The starting design was a 76-residue minibinder whose helices lay against a largely helical face of its target, a type I restriction modification DNA specificity domain-containing protein. All structures here were modelled, and every effect on binding is a prediction drawn from them rather than a measurement.

Target sequence: MAEWIKCSLGDIAEVTMGQSPKSEFYNTDGEGLPFMQGNRTFGRLYPTFDTYTTKITKIAEAGDIIMSVRAPVGDLNITPVKMCLGRGLCGIKAKNGERDFLYYLLKYNISNLLNKESGTVFGSVNKKDINGLEVNIPDSVSIQRKISEILKKFDDKIELNEKINENLVA

Starting design: MIEEVIEKLSEKEVDEFIQYQFDIYQKLKKSGKKSIEVKFYDGSIRNISLDASTFDIYVFEDFLKYLEEKLKEENQ

Co-folded model of the target and the binder:
């Protein structure tokens, strides 16, 4: 990208590393906040919640990106609700509010975080690893938004097509 | 400037790009293969071996190449 700015993810995003509350505070009765420790209940885009915690540690707000940071690293979803982040997750918020652009940027760059080509294997990543991810972005918010709108149109077309196919089979 | 190219893209051009990528996606799904060979807008040829959840990585990369080709056309 000749006209794009090279920066680190930490320059454009706020990363919140998860911290699991003690298991005595977990429940399945809906008390407190929805709680996830990893990618187990991730959907294609949005997770589902079967566990809650009455002890609040680290939080992602509704609309935040959530990313798995151990076993596996780099799965992405968007939480539809305020939730507690367990230690296998982090929350990622775009500093300029362009969440969808950040989501696609992360998807495009996540293989660099995984370090597959170097032969180094990480069982997990820390905040420094995530903040240090090198990216190229357009400086303009309006351009970021237009790019994400185009990619979102493609994802919406896939989502609709898959939903229709599931209904036909069922 | 890439930004100017993006701003000048018509709704029709966007829809055509999206439909082109969706046709490739459907070809992969219908083939039952784990990968297919595709030609990017810069002429490069790659195997893409993706399920539906990661196919948009290819789409994003090819969109950037599409913008670069559009920029070359404007500079002529």
């Amino acid at each position: 990208m000749a006209e794009w700015i090279k920066c680190s993810l930490g320059d454009i995003a706020e990363v919140t590393m998860g911290q699991s509350p003690k298991s005595e505070f977990y429940n399945t009765d809906g008390e407190g906040l929805p709680f996830m420790q990893g990618n187990r209940t991730f959907g294609r885009l949005y997770p589902t919640f079967d566990t809650y915690t009455t002890k609040i540690t680290k939080i992602a707000e509704a609309g935040d990106i959530i990313m798995s940071v151990r076993a596996p690293v780099g799965d992405l979803n968007i939480t539809p609700v305020k939730m507690c982040l367990g230690r296998g997750l982090c929350g990622i918020k775009a500093k300029n509010g362009e969440r969808d652009f950040l989501y696609y940027l992360l998807k495009y760059n996540i293989s660099n975080l995984l370090n597959k080509e170097s032969g180094t294997v990480f069982g997990s990543v820390n905040k420094k690893d995530i903040n240090g991810l090198e990216v190229n972005i357009p400086d303009s918010v309006s351009i970021q938004r237009k790019i994400s709108e185009i990619l979102k149109k493609f994802d919406d077309k896939i989502e609709l097509n898959e939903k229709i196919n599931e209904n036909l089979v069922a | 400037m890439i930004e100017e190219v993006i701003e000048k893209l018509s709704e029709k051009e966007v829809d055509e790009f999206i439909q082109y990528q969706f046709d490739i996606y459907q070809k992969l799904k219908k083939s039952g293969k784990k990968s297919i060979e595709v030609k990017f807008y810069d002429g490069s040829i790659r195997n893409i071996s993706l399920d539906a959840s990661t196919f948009d990585i290819y789409v994003f990369e090819d969109f950037l190449k599409y913008l670069e080709e559009k920029l070359k056309e404007e500079n002529q």

The binder's first helix met target I143, K146 and I147, and its second ran alongside the target from I150 to E162. Its third reached target K107, Y108 and the N-terminus, as well as I150, L151 and F154. Each mutant carried one or two binder edits and was compared with the parent, the best design up to that point.

The first edit, F22V, shortened a second-helix residue that rested on target K157, I158 and N161. Applied to the parent, it was predicted to be binding-neutral and was not kept. Valine no longer reached N161, but both it and binder Y25 now touched target F154, which may have compensated.

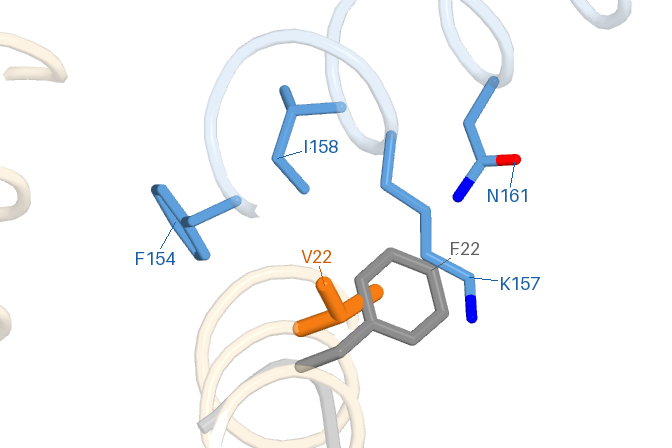
F22V beside target F154, K157, I158 and N161, with the old side chain in gray, the new one in orange and target residues in blue. The close-ups each come from a single predicted structure, whose polar contacts are dashed; the text counts only contacts that most of the models share.

F55Y added a hydroxyl to a third-helix ring lying against target F154. Predicted affinity was maintained, and the parent stayed. Tyrosine preserved the contact, suggesting that the hydroxyl was tolerated but added little.

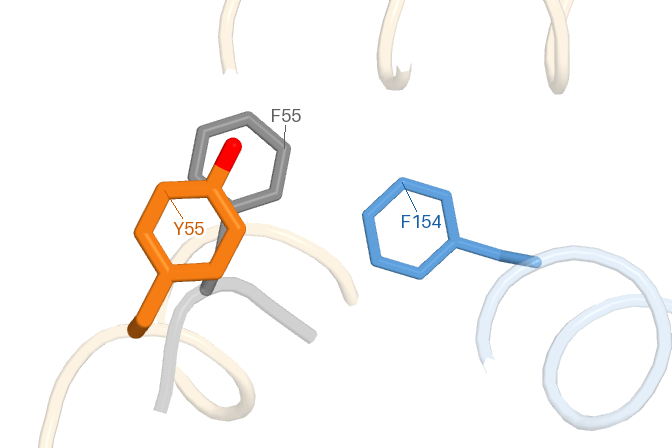
F55Y with target F154.

L9Q+I18D altered a loop leucine grazing target K146 and a second-helix isoleucine resting on target K153 and F154. Much of the predicted affinity was lost, and the pair was dropped. No reliable pose emerged. A charge against F154 could be costly, although the two edits were not separated here.

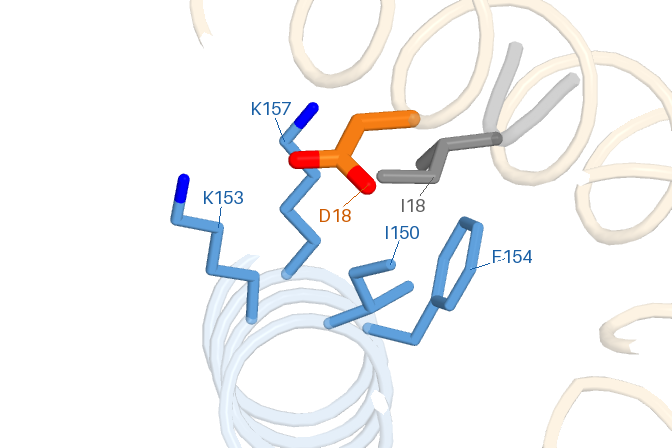
I18D with target I150, K153, F154 and K157.

Q26L replaced a second-helix glutamine that only brushed target N161. The mutant came out level with the parent in the prediction and was set aside. Leucine made equally slight contact, so greater hydrophobicity apparently offered nothing at this edge.

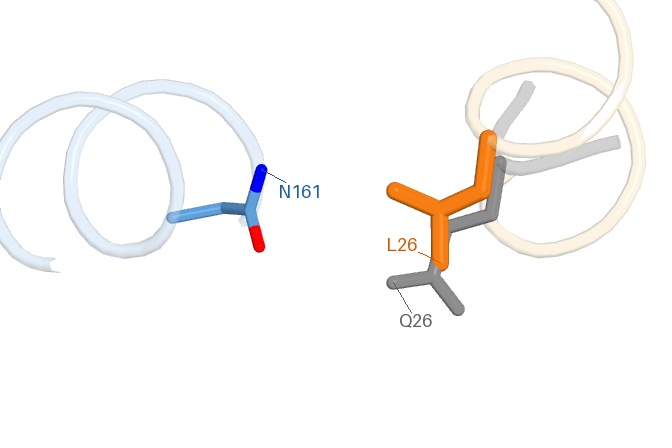
Q26L with target N161.

E3W+E68L changed a first-helix glutamate against target I143 and another glutamate that grazed target M1. Together the edits were predicted to disfavor binding and were discarded. Tryptophan reached target A2, W4, I143 and I147, but L68 found no stable partner and binder L64 lost target M1 and W4. The large ring may have displaced existing packing, though either edit could have been responsible.

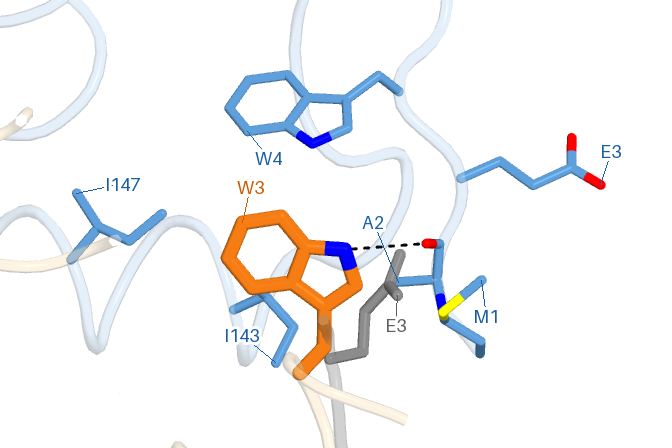
E3W with target M1, A2, E3, W4, I143 and I147.

I6L+F60E changed a first-helix residue against target I143, K146 and I147 and a third-helix ring against target Y108 and L151. Predicted affinity decreased sharply, and neither edit was retained. The binder could not be placed with confidence. Burying a carboxylate among nonpolar side chains was a plausible cause, but I6L may have contributed.

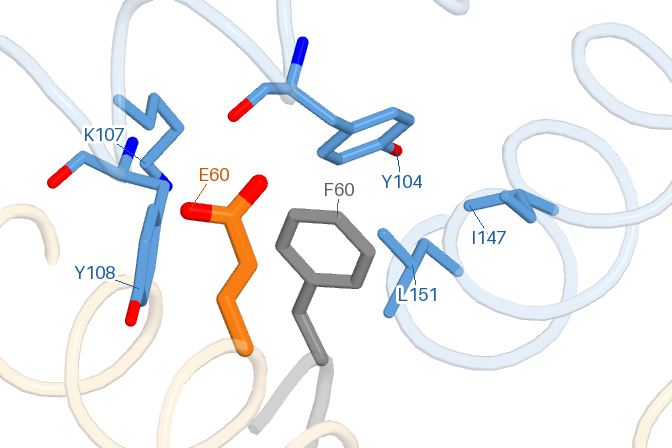
F60E with target Y104, K107, Y108, I147 and L151.

F60H alone replaced the same ring against target Y108 and L151. Affinity was lost in the model, and the parent was unchanged. Histidine kept both partners, but binder I57 lost target K107 and binder L64 lost target M1. As with glutamate, a more polar residue seemed ill suited to this hydrophobic site.

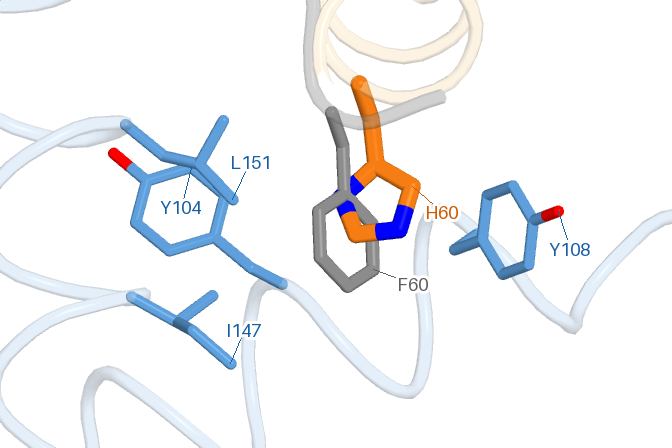
F60H with target Y104, Y108, I147 and L151.

Q26L+I57M combined the earlier edit beside target N161 with one at a third-helix residue resting on target K107. The mutant was predicted to finish level with the parent and went no further. L26 still grazed N161, while methionine only skimmed target K107, Y108 and S111. The close contact made by isoleucine therefore appeared dispensable.

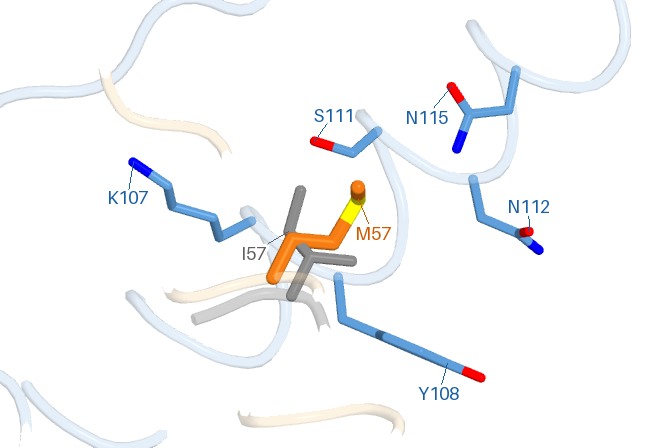
I57M with target K107, Y108, S111, N112 and N115.

I18E+E68Q changed the residue against target K153 and F154 and the one brushing target M1. The pair strongly disfavored predicted binding and was rejected. No dependable pose was obtained. This echoed the aspartate mutant and suggested that nearby lysines could not offset an acid against F154, although neither acid was tested alone.

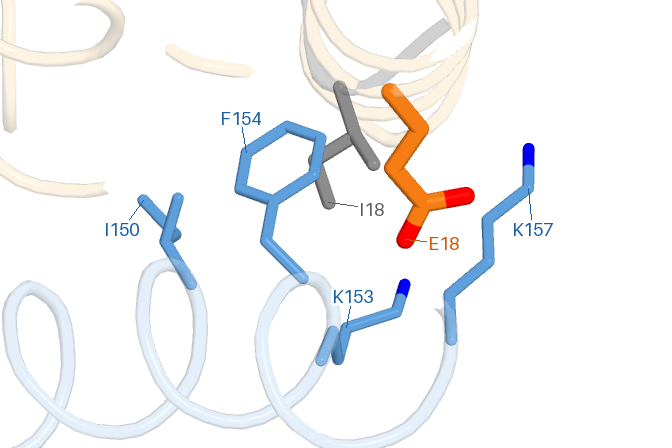
I18E with target I150, K153, F154 and K157.

E3N shortened and neutralized the binder glutamate lying against target I143. Predicted affinity increased greatly, and this mutant became the parent. Asparagine kept I143 and formed a hydrogen bond to target W4, while binder F60 gained target Y104. A compact polar group probably fitted this corner better, and removing a negative charge near the target's own E3 may also have helped.

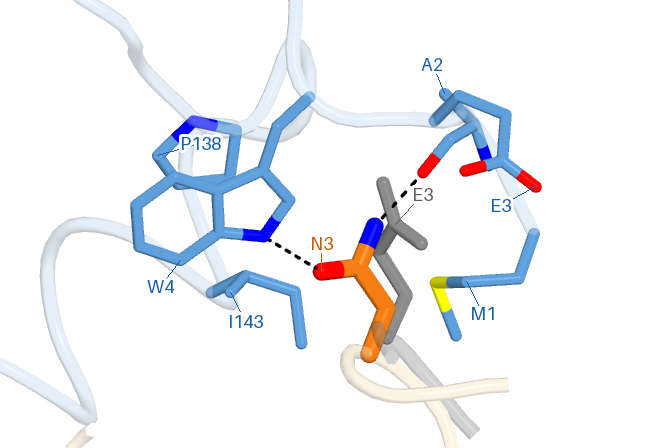
E3N with target M1, A2, E3, W4, P138 and I143.

I18F enlarged the side chain resting on target K153 and F154. As a result, a large share of the predicted affinity was lost, and isoleucine stayed. The ring touched F154 and K157 instead. Although binder E61 gained a hydrogen bond to target Y108, binder F22 and F60 lost target I158 and Y104, respectively. The extra bulk probably disturbed the fit of both helices.

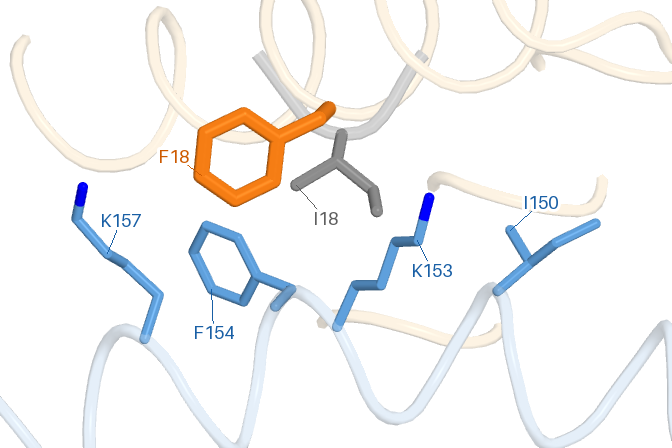
I18F with target I150, K153, F154 and K157.

I2S+D15Y altered a first-helix residue grazing target W4 and a second-helix aspartate salt-bridged to target K153. The mutant fell far behind the parent in the prediction and was abandoned. It had no trustworthy pose. Tyrosine could not have preserved the ion pair, but that loss was not isolated from I2S.

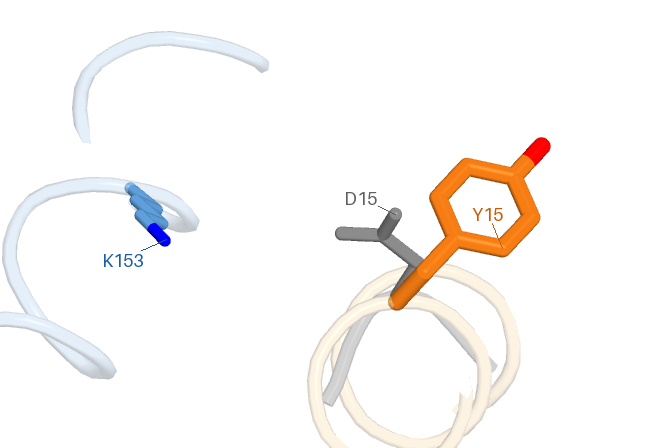
D15Y with target K153.

E11A+L64I changed a second-helix residue with no lasting target contact and a third-helix leucine now against target W4 and Y108. The edits were predicted to disfavor binding and were not adopted. A11 stayed clear of the target, and I64 rested only on target M1. Branching nearer the backbone may have cost the reach to both aromatics, though an effect of E11A could not be excluded.

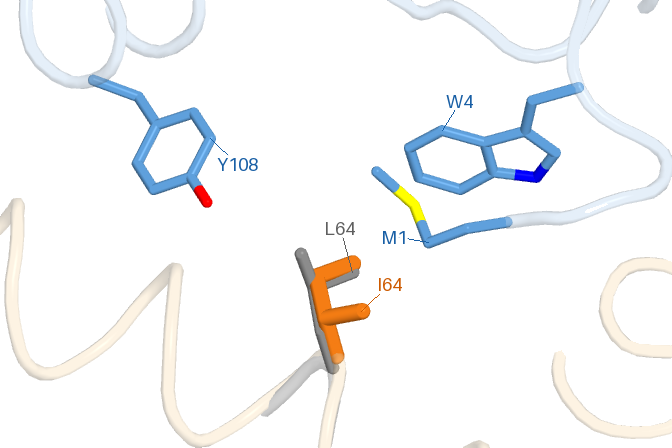
L64I with target M1, W4 and Y108.

T54E placed an acid at a third-helix position that had no stable target contact. Computed affinity was maintained, and the parent stood. Glutamate also found no partner, even with target K107 nearby, which probably explained the lack of effect.

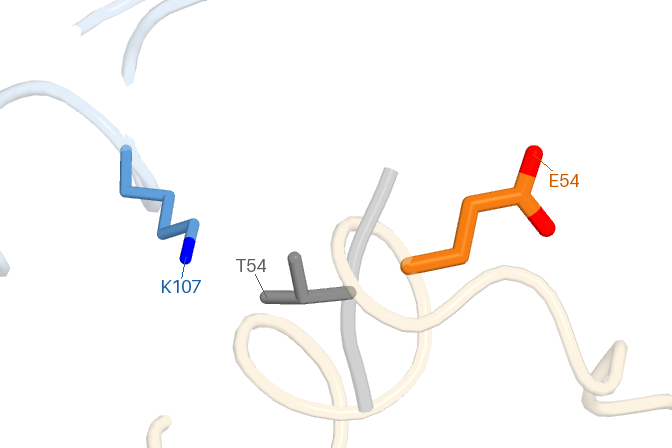
T54E with target K107.

S44T+S53Q changed a strand residue that did not engage the target and a third-helix serine that brushed target K107. Predicted affinity was gained, and both edits were carried forward. T44 remained uninvolved, whereas glutamine extended lightly to target G74, D75, L76, K107 and I110. That longer reach was the likelier explanation, although the contacts were faint and neither edit was tried singly.

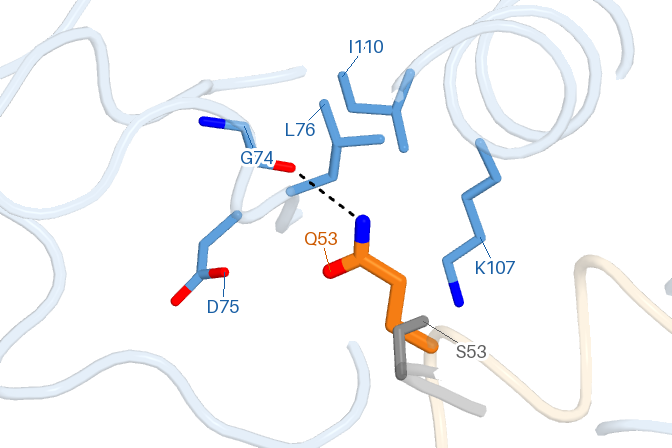
S53Q with target G74, D75, L76, K107 and I110.

I18V+I57A trimmed the isoleucine against target K153 and F154 and the one against target K107. The mutant was predicted to come out ahead and became the new parent. Valine held both partners, while alanine only grazed target K107 and Y108. Binder N3 lost a hydrogen bond to target E3, but binder Q53 settled onto target L76 and K107, and binder F60 gained target L105. Less bulk may have let the helices seat more closely, with credit belonging to the pair.

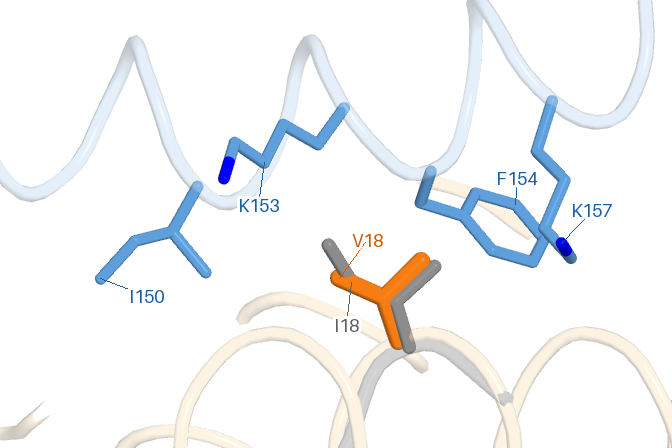
I18V with target I150, K153, F154 and K157.

L9Q, this time alone, replaced the loop leucine skimming target K146 and I150. Applied to the parent, it disfavored modelled binding and was not kept. Glutamine brushed only K146, and binder F63 lost target I147. Despite its slight contacts, leucine may have supported the neighbouring hydrophobic packing.

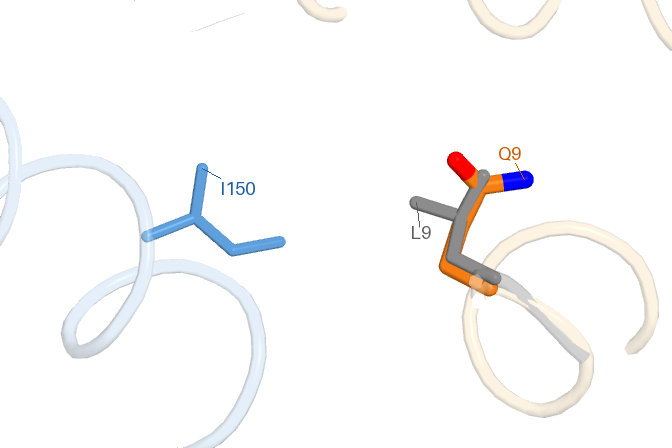
L9Q with target I150.

I2H+L9W changed that same leucine beside target K146 and I150, along with an isoleucine that now rested on target M1 and made a backbone hydrogen bond to target E3. Predicted affinity decreased steeply, and the pair was discarded. Histidine touched E3 without the bond, and tryptophan lay on I150. Binder V14, F17 and V59 gained contacts, but binder Q26 lost a hydrogen bond to target N161. The contacts did not fully explain so large a decline.

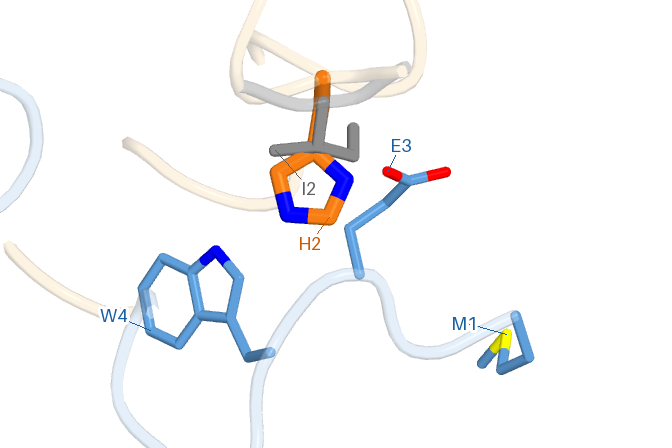
I2H with target M1, E3 and W4.

The best design was thus E3N+I18V+S44T+S53Q+I57A, which had a confidently modelled interface and was predicted to bind far better than the starting design.

Final design: MINEVIEKLSEKEVDEFVQYQFDIYQKLKKSGKKSIEVKFYDGTIRNISLDAQTFDAYVFEDFLKYLEEKLKEENQ

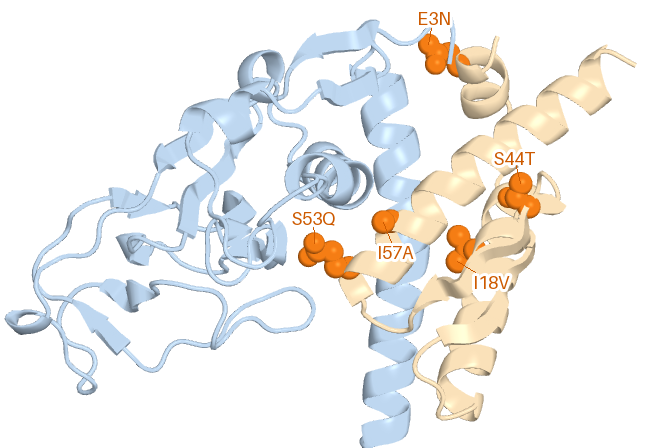
The whole final complex, with the target in pale blue, the binder in pale orange and side chains that differ from the start as orange spheres.

Overall, the predictions favored closely fitted nonpolar packing along target I143, I147, I150, L151 and F154 and around target Y104, L105 and Y108. On the binder, this meant phenylalanine at 60, a modest branched hydrophobe at 18, and leucine at 9 and 64, supported by I6, V14 and F63. Position 55 accepted either phenylalanine or tyrosine, and position 22 tolerated valine. At the margins, the models favored asparagine at binder position 3 to bond with target W4 and, as parts of paired edits, glutamine at 53 to reach the backbone of target G74 and L76 and alanine at 57. Binder D15, K29 and D56 provided salt bridges to target K153, E162 and K107, respectively. The predictions argued against an aromatic ring at 18 and polar replacements at 9 or 60. Less certainly, because the evidence came from paired edits, they also argued against acids at 18, tryptophan at 3 or 9, and the loss of I2 or D15.